Biochemist: The target is a cupin domain-containing protein from Pseudomonadota, with this sequence: MSKKADIQEDSDISNSRIGVRIRHLRQLRGLGLRTLAAQAGCSPSFLSRVENGVVNPSLTTLHNLVGVLETNISELFAETADDAEWVARAGRRPVIRTDSLRQRSGVELERLAPYTKGNLLQATVHIVAPGGGSDGAIRHVGQEVGYILEGRLELTVDGETSVLEQGDSFFFESQRRHGYRNPGPEVARVLWVNTPPTF

The starting nanobody, numbered sequentially rather than by an antibody scheme, is: DVQLVESGGGLVQPGGSLRLSCAASGFTFSNYFLGWFRQAPGKEREFIGTIFPGTGIPWYAVSEKGRFTISRDNSKNTLYLQMNSLRPEDTAVYYCAREGSGRRRGSFAYWGQGTLVTVSS

Structure prediction before any mutation:
């Protein structure tokens, strides 16, 4: 039985999870690295190492970070104990806000795949309120595919707009400039998978 | 049975404020999109805003930005609409609505009877 390998992997995974979650919450709040570090009372280089899983923050630092991020330590460490690692149950999956503190998007992401360093896929359900959507056009490395579960989605790729309805799918290279909006009046839910992860 | 009952409407002068309430029953309150709509005489029903079930964060139609605030109290199963700086154009019947379930998810399928707000000059 290989006990050494399990111990090493667990330690690395734990550091990586907390750091990724802190970074994600910071980005959702629209905070720069330097700004959060200053408000939490640590250096930007230290916060960068925490987010990258290189160091574990002290309990005092964690309290300061969660205070600025408007969350709490239990939410930062929350995990679902009932599920196998490869199954994520409906109603028990994380829902992540994508808004910055300065700009609301009207979009939340239900995470389908875990935050794990090295994953090739990012999979979410985009939950888009009437009138919500991406904030302008974006581009990044990779490929993405989507499927309209409910409602409608205006999808713009390289300036060309299509209105997708329930049951429609899309696929494009992520380097193409793209954005989306829910024209309403219904809530839209879109299965969205891309590689590599962009969190 | 899903029930939504609006209250708090009435007559108010321009520049005034009102808080509307939507008492909900017959479902798990925090599991569904809940929203506010209004319908002025002779006009189509207009989306005002909603609240995300997971986070409880409100989202507003662009036209209502800054004057209206949506909130909820999960302990009372109540959705609120705080309306400030009211104008005669805000005169309408205000409705609370909930999204459907199953194949009706996304659609606002359940509606209250509405509460009348009159803003008179």
């Amino acid at each position: 039985m290989s006990k050494k390998a399990d111990i090493q992997e667990d330690s690395d995974i734990s550091n990586s999870r907390i750091g990724v979650r802190i970074r994600h919450l910071r980005q959702l709040r629209g905070l720069g690295l330097r700004t959060l570090a200053a408000q939490a009372g640590c250096s930007p280089s230290f916060l960068s190492r925490v987010e990258n899983g290189v160091v574990n923050p002290s309990l005092t630092t964690l309290h300061n970070l969660v205070g600025v991020l408007e969350t709490n330590i239990s939410e930062l460490f929350a995990e679902t104990a009932d599920d196998a690692e490869w199954v994520a149950r409906a109603g028990r999956r994380p829902v992540i806000r994508t808004d910055s503190l300065r700009q609301r998007s009207g979009v939340e992401l239900e995470r389908l795949a875990p935050y794990t360093k090295g994953n090739l896929l990012q999979a979410t359900v985009h939950i888009v309120a009437p009138g919500g959507g991406s904030d302008g056009a974006i581009r990044h490395v990779g490929q993405e595919v989507g499927y309209i579960l409910e409602g409608r989605l205006e999808l713009t790729v390289d300036g060309e707009t299509s209105v997708l309805e329930q049951g429609d799918s899309f696929f494009f290279e992520s380097q193409r400039r793209h954005g989306y909006r829910n024209p309403g009046p219904e809530v839209a839910r879109v299965l969205w998978v891309n590689t590599p992860p962009t969190f | 049975d899903v029930q939504l009952v609006e209250s708090g409407g009435g007559l108010v002068q321009p520049g005034g404020s009102l808080r509307l309430s939507c008492a909900a029953s017959g479902f798990t309150f925090s599991n569904y999109f809940l929203g506010w709509f209004r319908q002025a005489p002779g006009k189509e029903r207009e989306f005002i805003g909603t609240i995300f079930p997971g986070t409880g964060i409100p989202w507003y139609a662009v036209s209502e930005k800054g004057r209206f605030t949506i909130s909820r109290d999960n302990s009372k199963n109540t959705l609120y609409l705080q309306m400030n700086s009211l104008r005669p154009e805000d005169t309408a019947v205000y409705y609370c609505a909930r999204e459907g379930s199953g194949r009706r998810r996304g659609s606002f399928a359940y509606w209250g009877q509405g509460t009348l707000v009159t803003v008179s000059s």

Structural biologist: Every structure and effect we discuss rests on computational prediction, not measurement.

Biochemist: What does F33L, in the binder's CDR1, do?

Structural biologist: It is predicted to diminish binding sharply relative to the start, our running best. F33 rests against target I127, V187 and R189, whereas the leucine variant has no reliable placement. Leucine is still hydrophobic, but probably cannot cover this patch as a broad aromatic ring does.

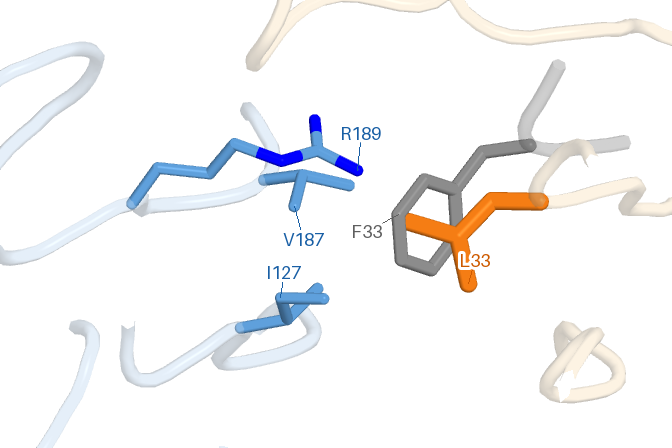
F33L is shown with the old side chain in gray, the new one in orange, and target I127, V187 and R189 in blue. These views use one predicted model apiece and draw its polar contacts as dashes; some don't hold up in repeat predictions, and the text doesn't count them.

Biochemist: And R105D, in CDR3?

Structural biologist: Computed binding goes down steeply. Binder R105 lies against target E150 and R189, forming a salt bridge with E150. Aspartate is much shorter and could repel that glutamate, though the variant's pose is too uncertain to show this.

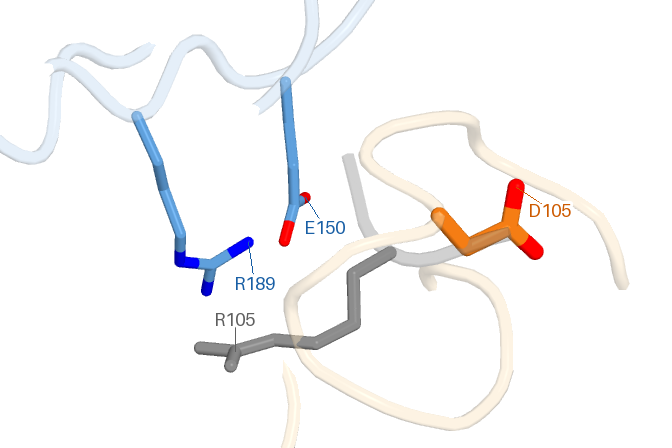
Binder edit R105D is shown with target E150 and R189.

Biochemist: How does T55R, in CDR2, fare?

Structural biologist: It is predicted to be strongly deleterious. Binder T55 touches target E108 and hydrogen-bonds to it. Arginine might seem a natural partner for glutamate, yet no dependable complex emerges. I suspect it is too long for a spot where threonine's hydroxyl already reaches.

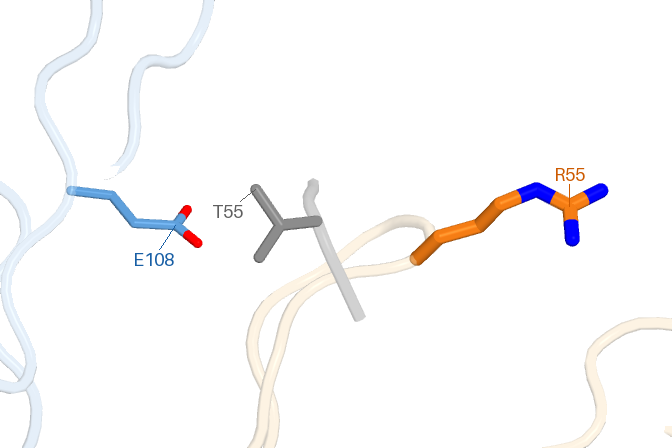
The T55R variant is laid onto the earlier design's pose, beside target E108.

Biochemist: What about W59Y, also in CDR2?

Structural biologist: This edit is predicted to impair binding severely. W59 spreads across target R104, S105, G106, A129, G131 and G132, and hydrogen-bonds to the backbone of target P130. The variant cannot be placed with confidence. These glycine-rich loops presumably suit a wide, flat indole, whose area and hydrogen-bond geometry tyrosine cannot reproduce.

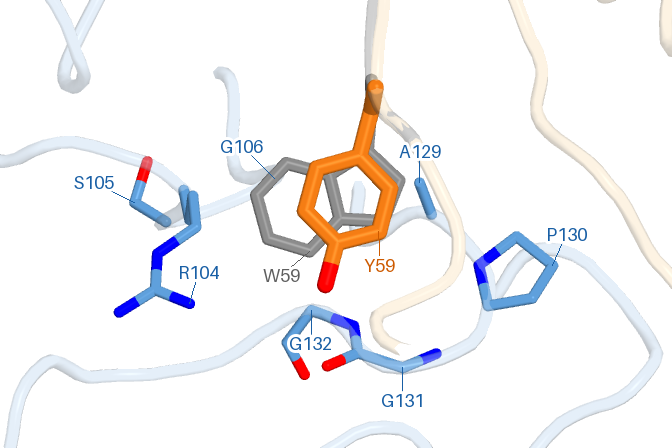
Binder edit W59Y is shown among target R104 to G106 and A129 to G132.

Biochemist: What happens with G102L, in CDR3?

Structural biologist: Computed binding goes down a long way. Binder G102 only grazes target E150, and the variant's pose is unresolved, so contacts explain little. The loop may need glycine's flexibility or lack room for leucine.

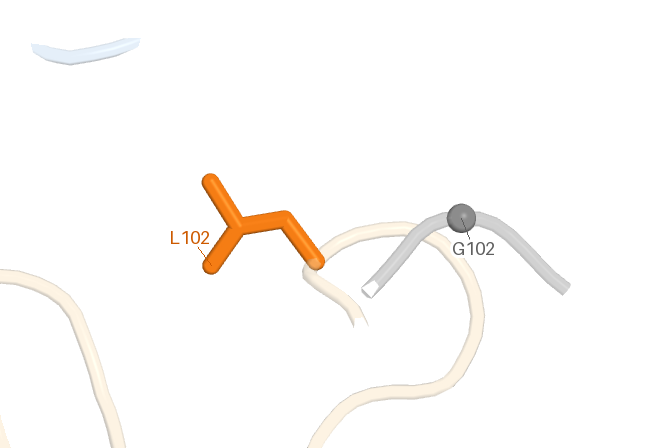
The G102L variant is laid onto the earlier design's pose, with no target residue close enough to draw.

Biochemist: And L34I, in CDR1?

Structural biologist: It is predicted to improve binding, and becomes part of the running best. Neither residue keeps a steady contact with the target, so the interface offers no direct explanation. Isoleucine's branching near the backbone might adjust how the neighboring binder residue F33 is held.

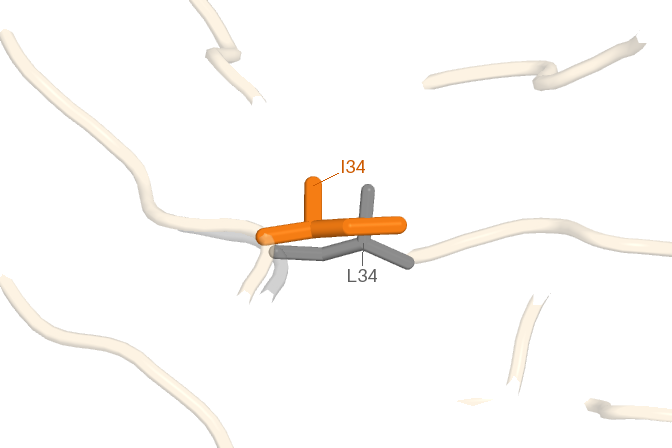
Binder edit L34I is shown, with no target residue close enough to draw.

Biochemist: With I34 in place, what does T55G do?

Structural biologist: It is predicted to diminish binding greatly. In the running best, T55 contacts target R97 and E108, hydrogen-bonding to E108 through both side chain and backbone. The glycine variant finds no convincing pose. Losing the hydroxyl and loosening the backbone could both contribute; together with T55R, this suggests a need for a small polar side chain.

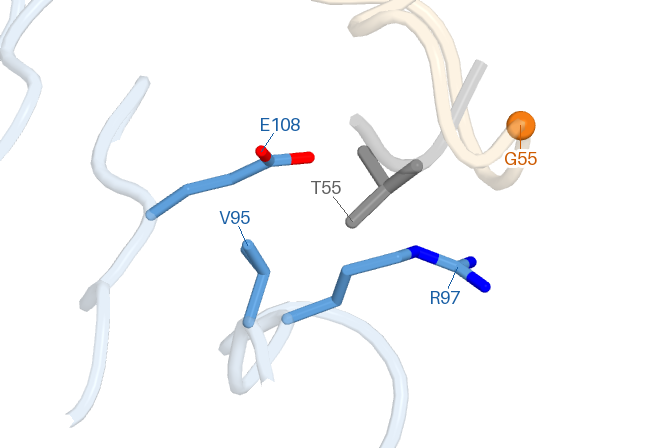
Binder edit T55G is shown with target V95, R97 and E108.

Biochemist: What about G54R, next door in CDR2?

Structural biologist: That is predicted to boost binding substantially, so it joins L34I in the running best. G54 merely brushes target E108. Arginine reaches out to lie against target V95 and hydrogen-bond to the backbone of target R93. Its hydrocarbon stem and polar tip plausibly engage surface that glycine leaves unused.

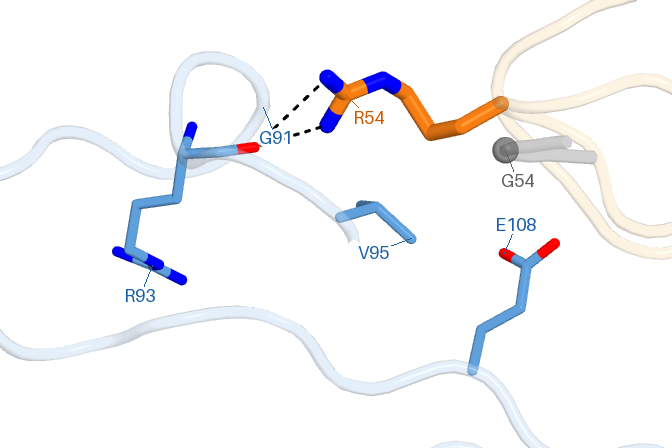
Binder edit G54R is shown with target G91, R93, V95 and E108.

Biochemist: How does G106E, in the binder's CDR3, compare?

Structural biologist: It is predicted to be highly deleterious. Binder G106 makes a backbone-to-backbone hydrogen bond with target V187, and with glutamate the arrangement of the complex becomes uncertain. Such a close approach probably leaves little room for a side chain, particularly an acidic one near target E150.

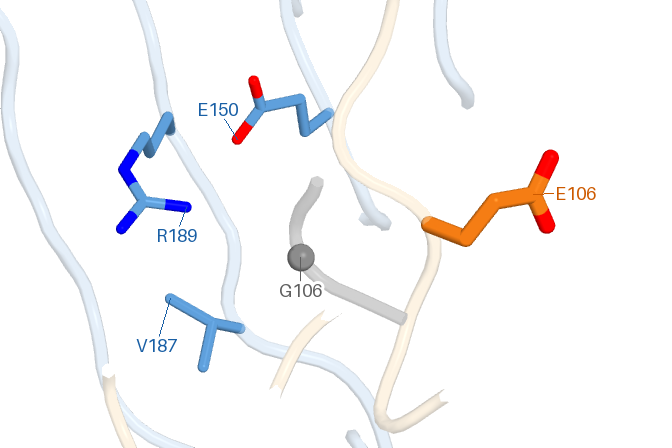
The G106E variant is laid onto the earlier design's pose, with target E150, V187 and R189.

Biochemist: Back at binder position 105, what does R105I give?

Structural biologist: Computed binding goes down heavily. In the running best, R105 still touches target E150 and R189, though without the earlier salt bridge and still close to R189's like charge. Isoleucine removes that possible repulsion but yields no trustworthy pose. As with aspartate, I infer that losing arginine's reach and positive tip is costly.

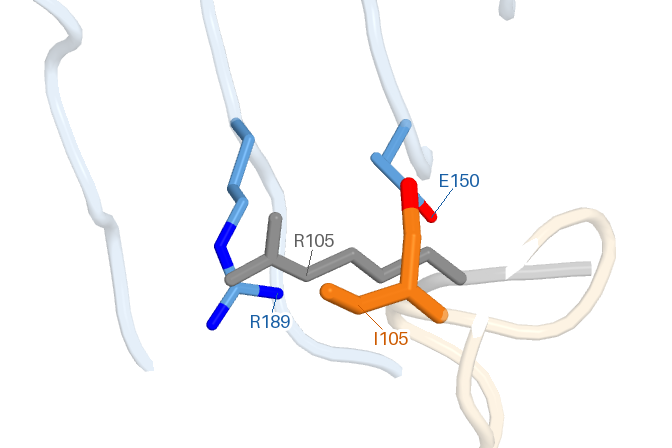
Binder edit R105I is shown beside target E150 and R189.

Biochemist: And E99K, in CDR3?

Structural biologist: It is predicted to impair binding greatly. Binder E99 forms a salt bridge with target R189; lysine instead pairs with target E150 and touches V187. Meanwhile, binder R105 loses its contact with target R189, and binder S107 loses its hydrogen bond to target E186. The replacement salt bridge apparently cannot make up for a disturbed CDR3 network.

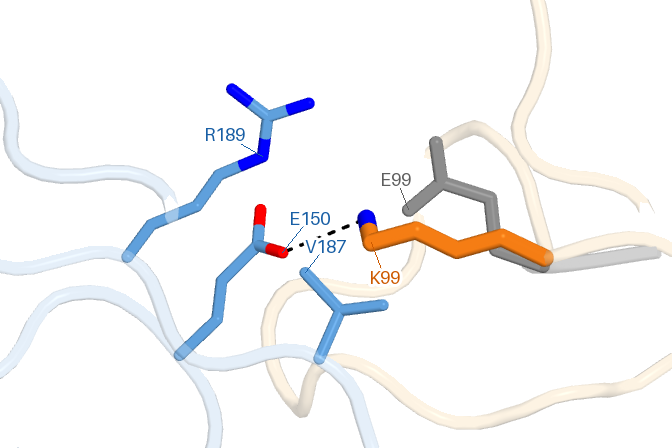
Binder edit E99K is shown with target E150, V187 and R189.

Biochemist: What does F52Y do in CDR2?

Structural biologist: The added hydroxyl is predicted to be severely deleterious. F52 nestles among target G106, V107, E108, I127 and A129, while the tyrosine variant has no well-defined position on the target. The site may be too snug for the hydroxyl, or bury it without a partner.

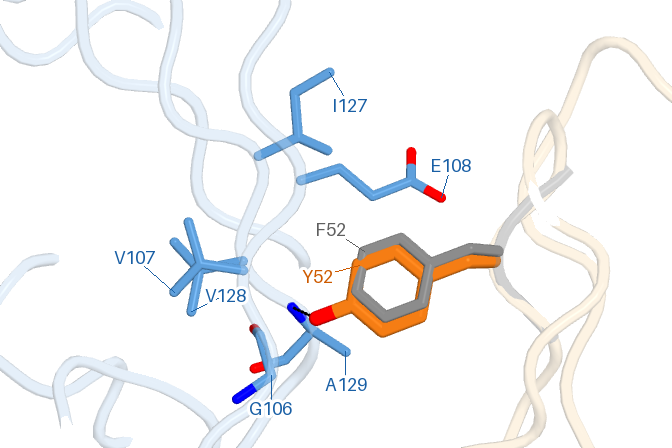
Binder edit F52Y is shown among target G106 to E108 and I127 to A129.

Biochemist: How about I57S, in the same loop?

Structural biologist: Computed binding goes up, and the running best now carries L34I/G54R/I57S. I57 leans against target R97, whereas serine hydrogen-bonds to it. A small hydroxyl-bearing residue seems a better match for that arginine than a hydrophobic one.

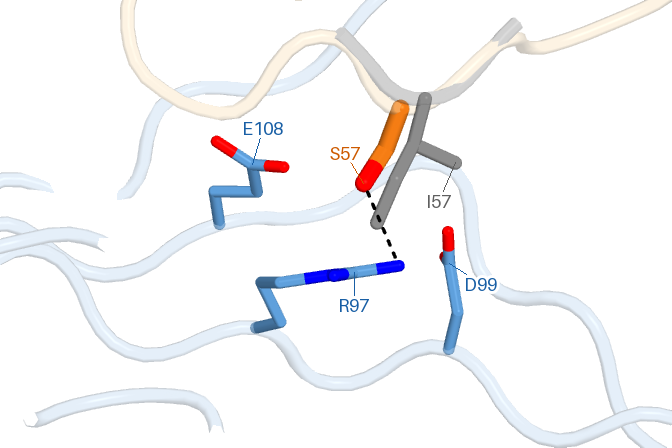
Binder edit I57S is shown with target R97, D99 and E108.

Biochemist: What does R105D do on this background?

Structural biologist: Again it is predicted to diminish binding sharply. Where arginine touches target E150 and R189, aspartate holds no lasting contact. Binder G106 also loses its backbone hydrogen bond to target V187, and binder E99 ends up near the like-charged target E150. This suggests that R105 helps hold CDR3 in register.

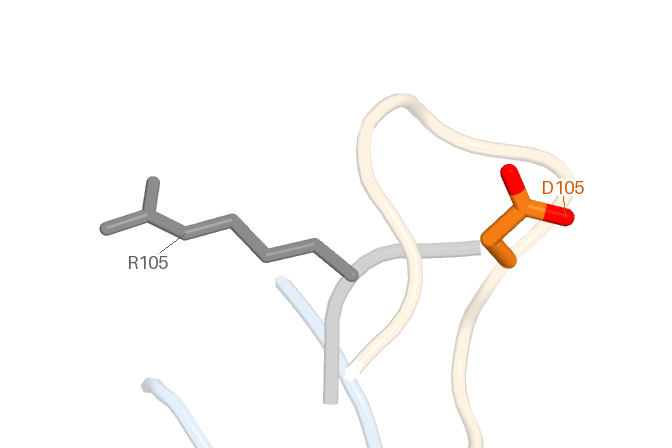
R105D is shown with the old binder laid onto the new pose and no target residue close enough to draw.

Biochemist: And F52D?

Structural biologist: Computed binding goes down drastically. The edit removes the ring that sits against target G106 to E108, I127 and A129, and leaves no credible pose. A short, charged group is probably ill suited to this largely nonpolar site. Like F52Y, it points to a preference for an unadorned hydrophobic ring.

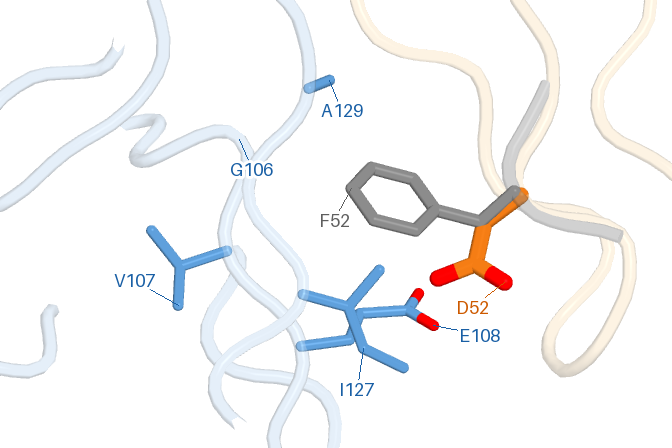
The F52D variant is laid onto the earlier design's pose, with target G106, V107, E108, I127 and A129.

Biochemist: What happens with R54H?

Structural biologist: It is predicted to impair binding, though less than the other losing edits, so R54 stays. Histidine keeps the contact with target V95 but lacks the hydrogen bond to the target's R93 backbone, perhaps because it is too short. Binder S107 also stops resting against target E186, so the cost may not be purely local.

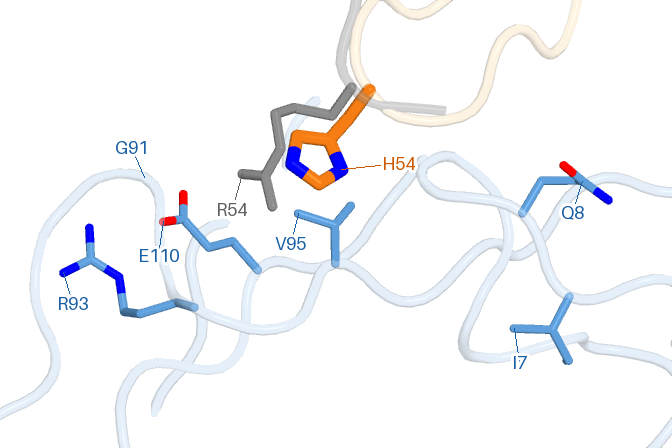
Binder edit R54H is shown with target I7, Q8, G91, R93, V95 and E110.

Biochemist: Which variant ranks highest overall?

Structural biologist: L34I/G54R/I57S, which has a confidently modelled interface and is predicted to improve binding greatly over the start. Its sequence is: DVQLVESGGGLVQPGGSLRLSCAASGFTFSNYFIGWFRQAPGKEREFIGTIFPRTGSPWYAVSEKGRFTISRDNSKNTLYLQMNSLRPEDTAVYYCAREGSGRRRGSFAYWGQGTLVTVSS

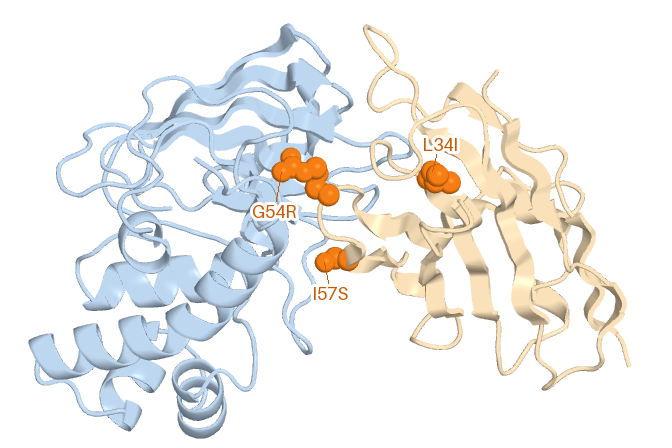
The whole final complex is shown with the target in pale blue, the binder in pale orange, and side chains that differ from the start as orange spheres.

Biochemist: So what does this target want from a binder?

Structural biologist: The predictions favor an aromatic core: binder F33 against target I127 and V187, F52 beside target V107 and I127, and W59 across the target's glycine-rich loops. Binder F47 and F108 add contacts with target P130 and V187, respectively, although no variant tests them.

Around that core, they favor polar side chains of suitable length in CDR2: a long arginine at 54 for target V95 and the R93 backbone, threonine at 55 for target E108, and serine at 57 for target R97. In CDR3, they favor glutamate at 99 paired with target R189, arginine at 105 alongside target E150, and glycine at 102 and 106. Isoleucine is preferred to leucine at binder position 34, despite making no steady contact.

They disfavor shrinking the tested aromatics or making F52 polar, replacing those two CDR3 glycines with larger residues, and reversing the charge at 99 or 105. Shorter substitutes for the arginines at 54 and 105 are also predicted to diminish binding, as is either glycine or arginine at 55.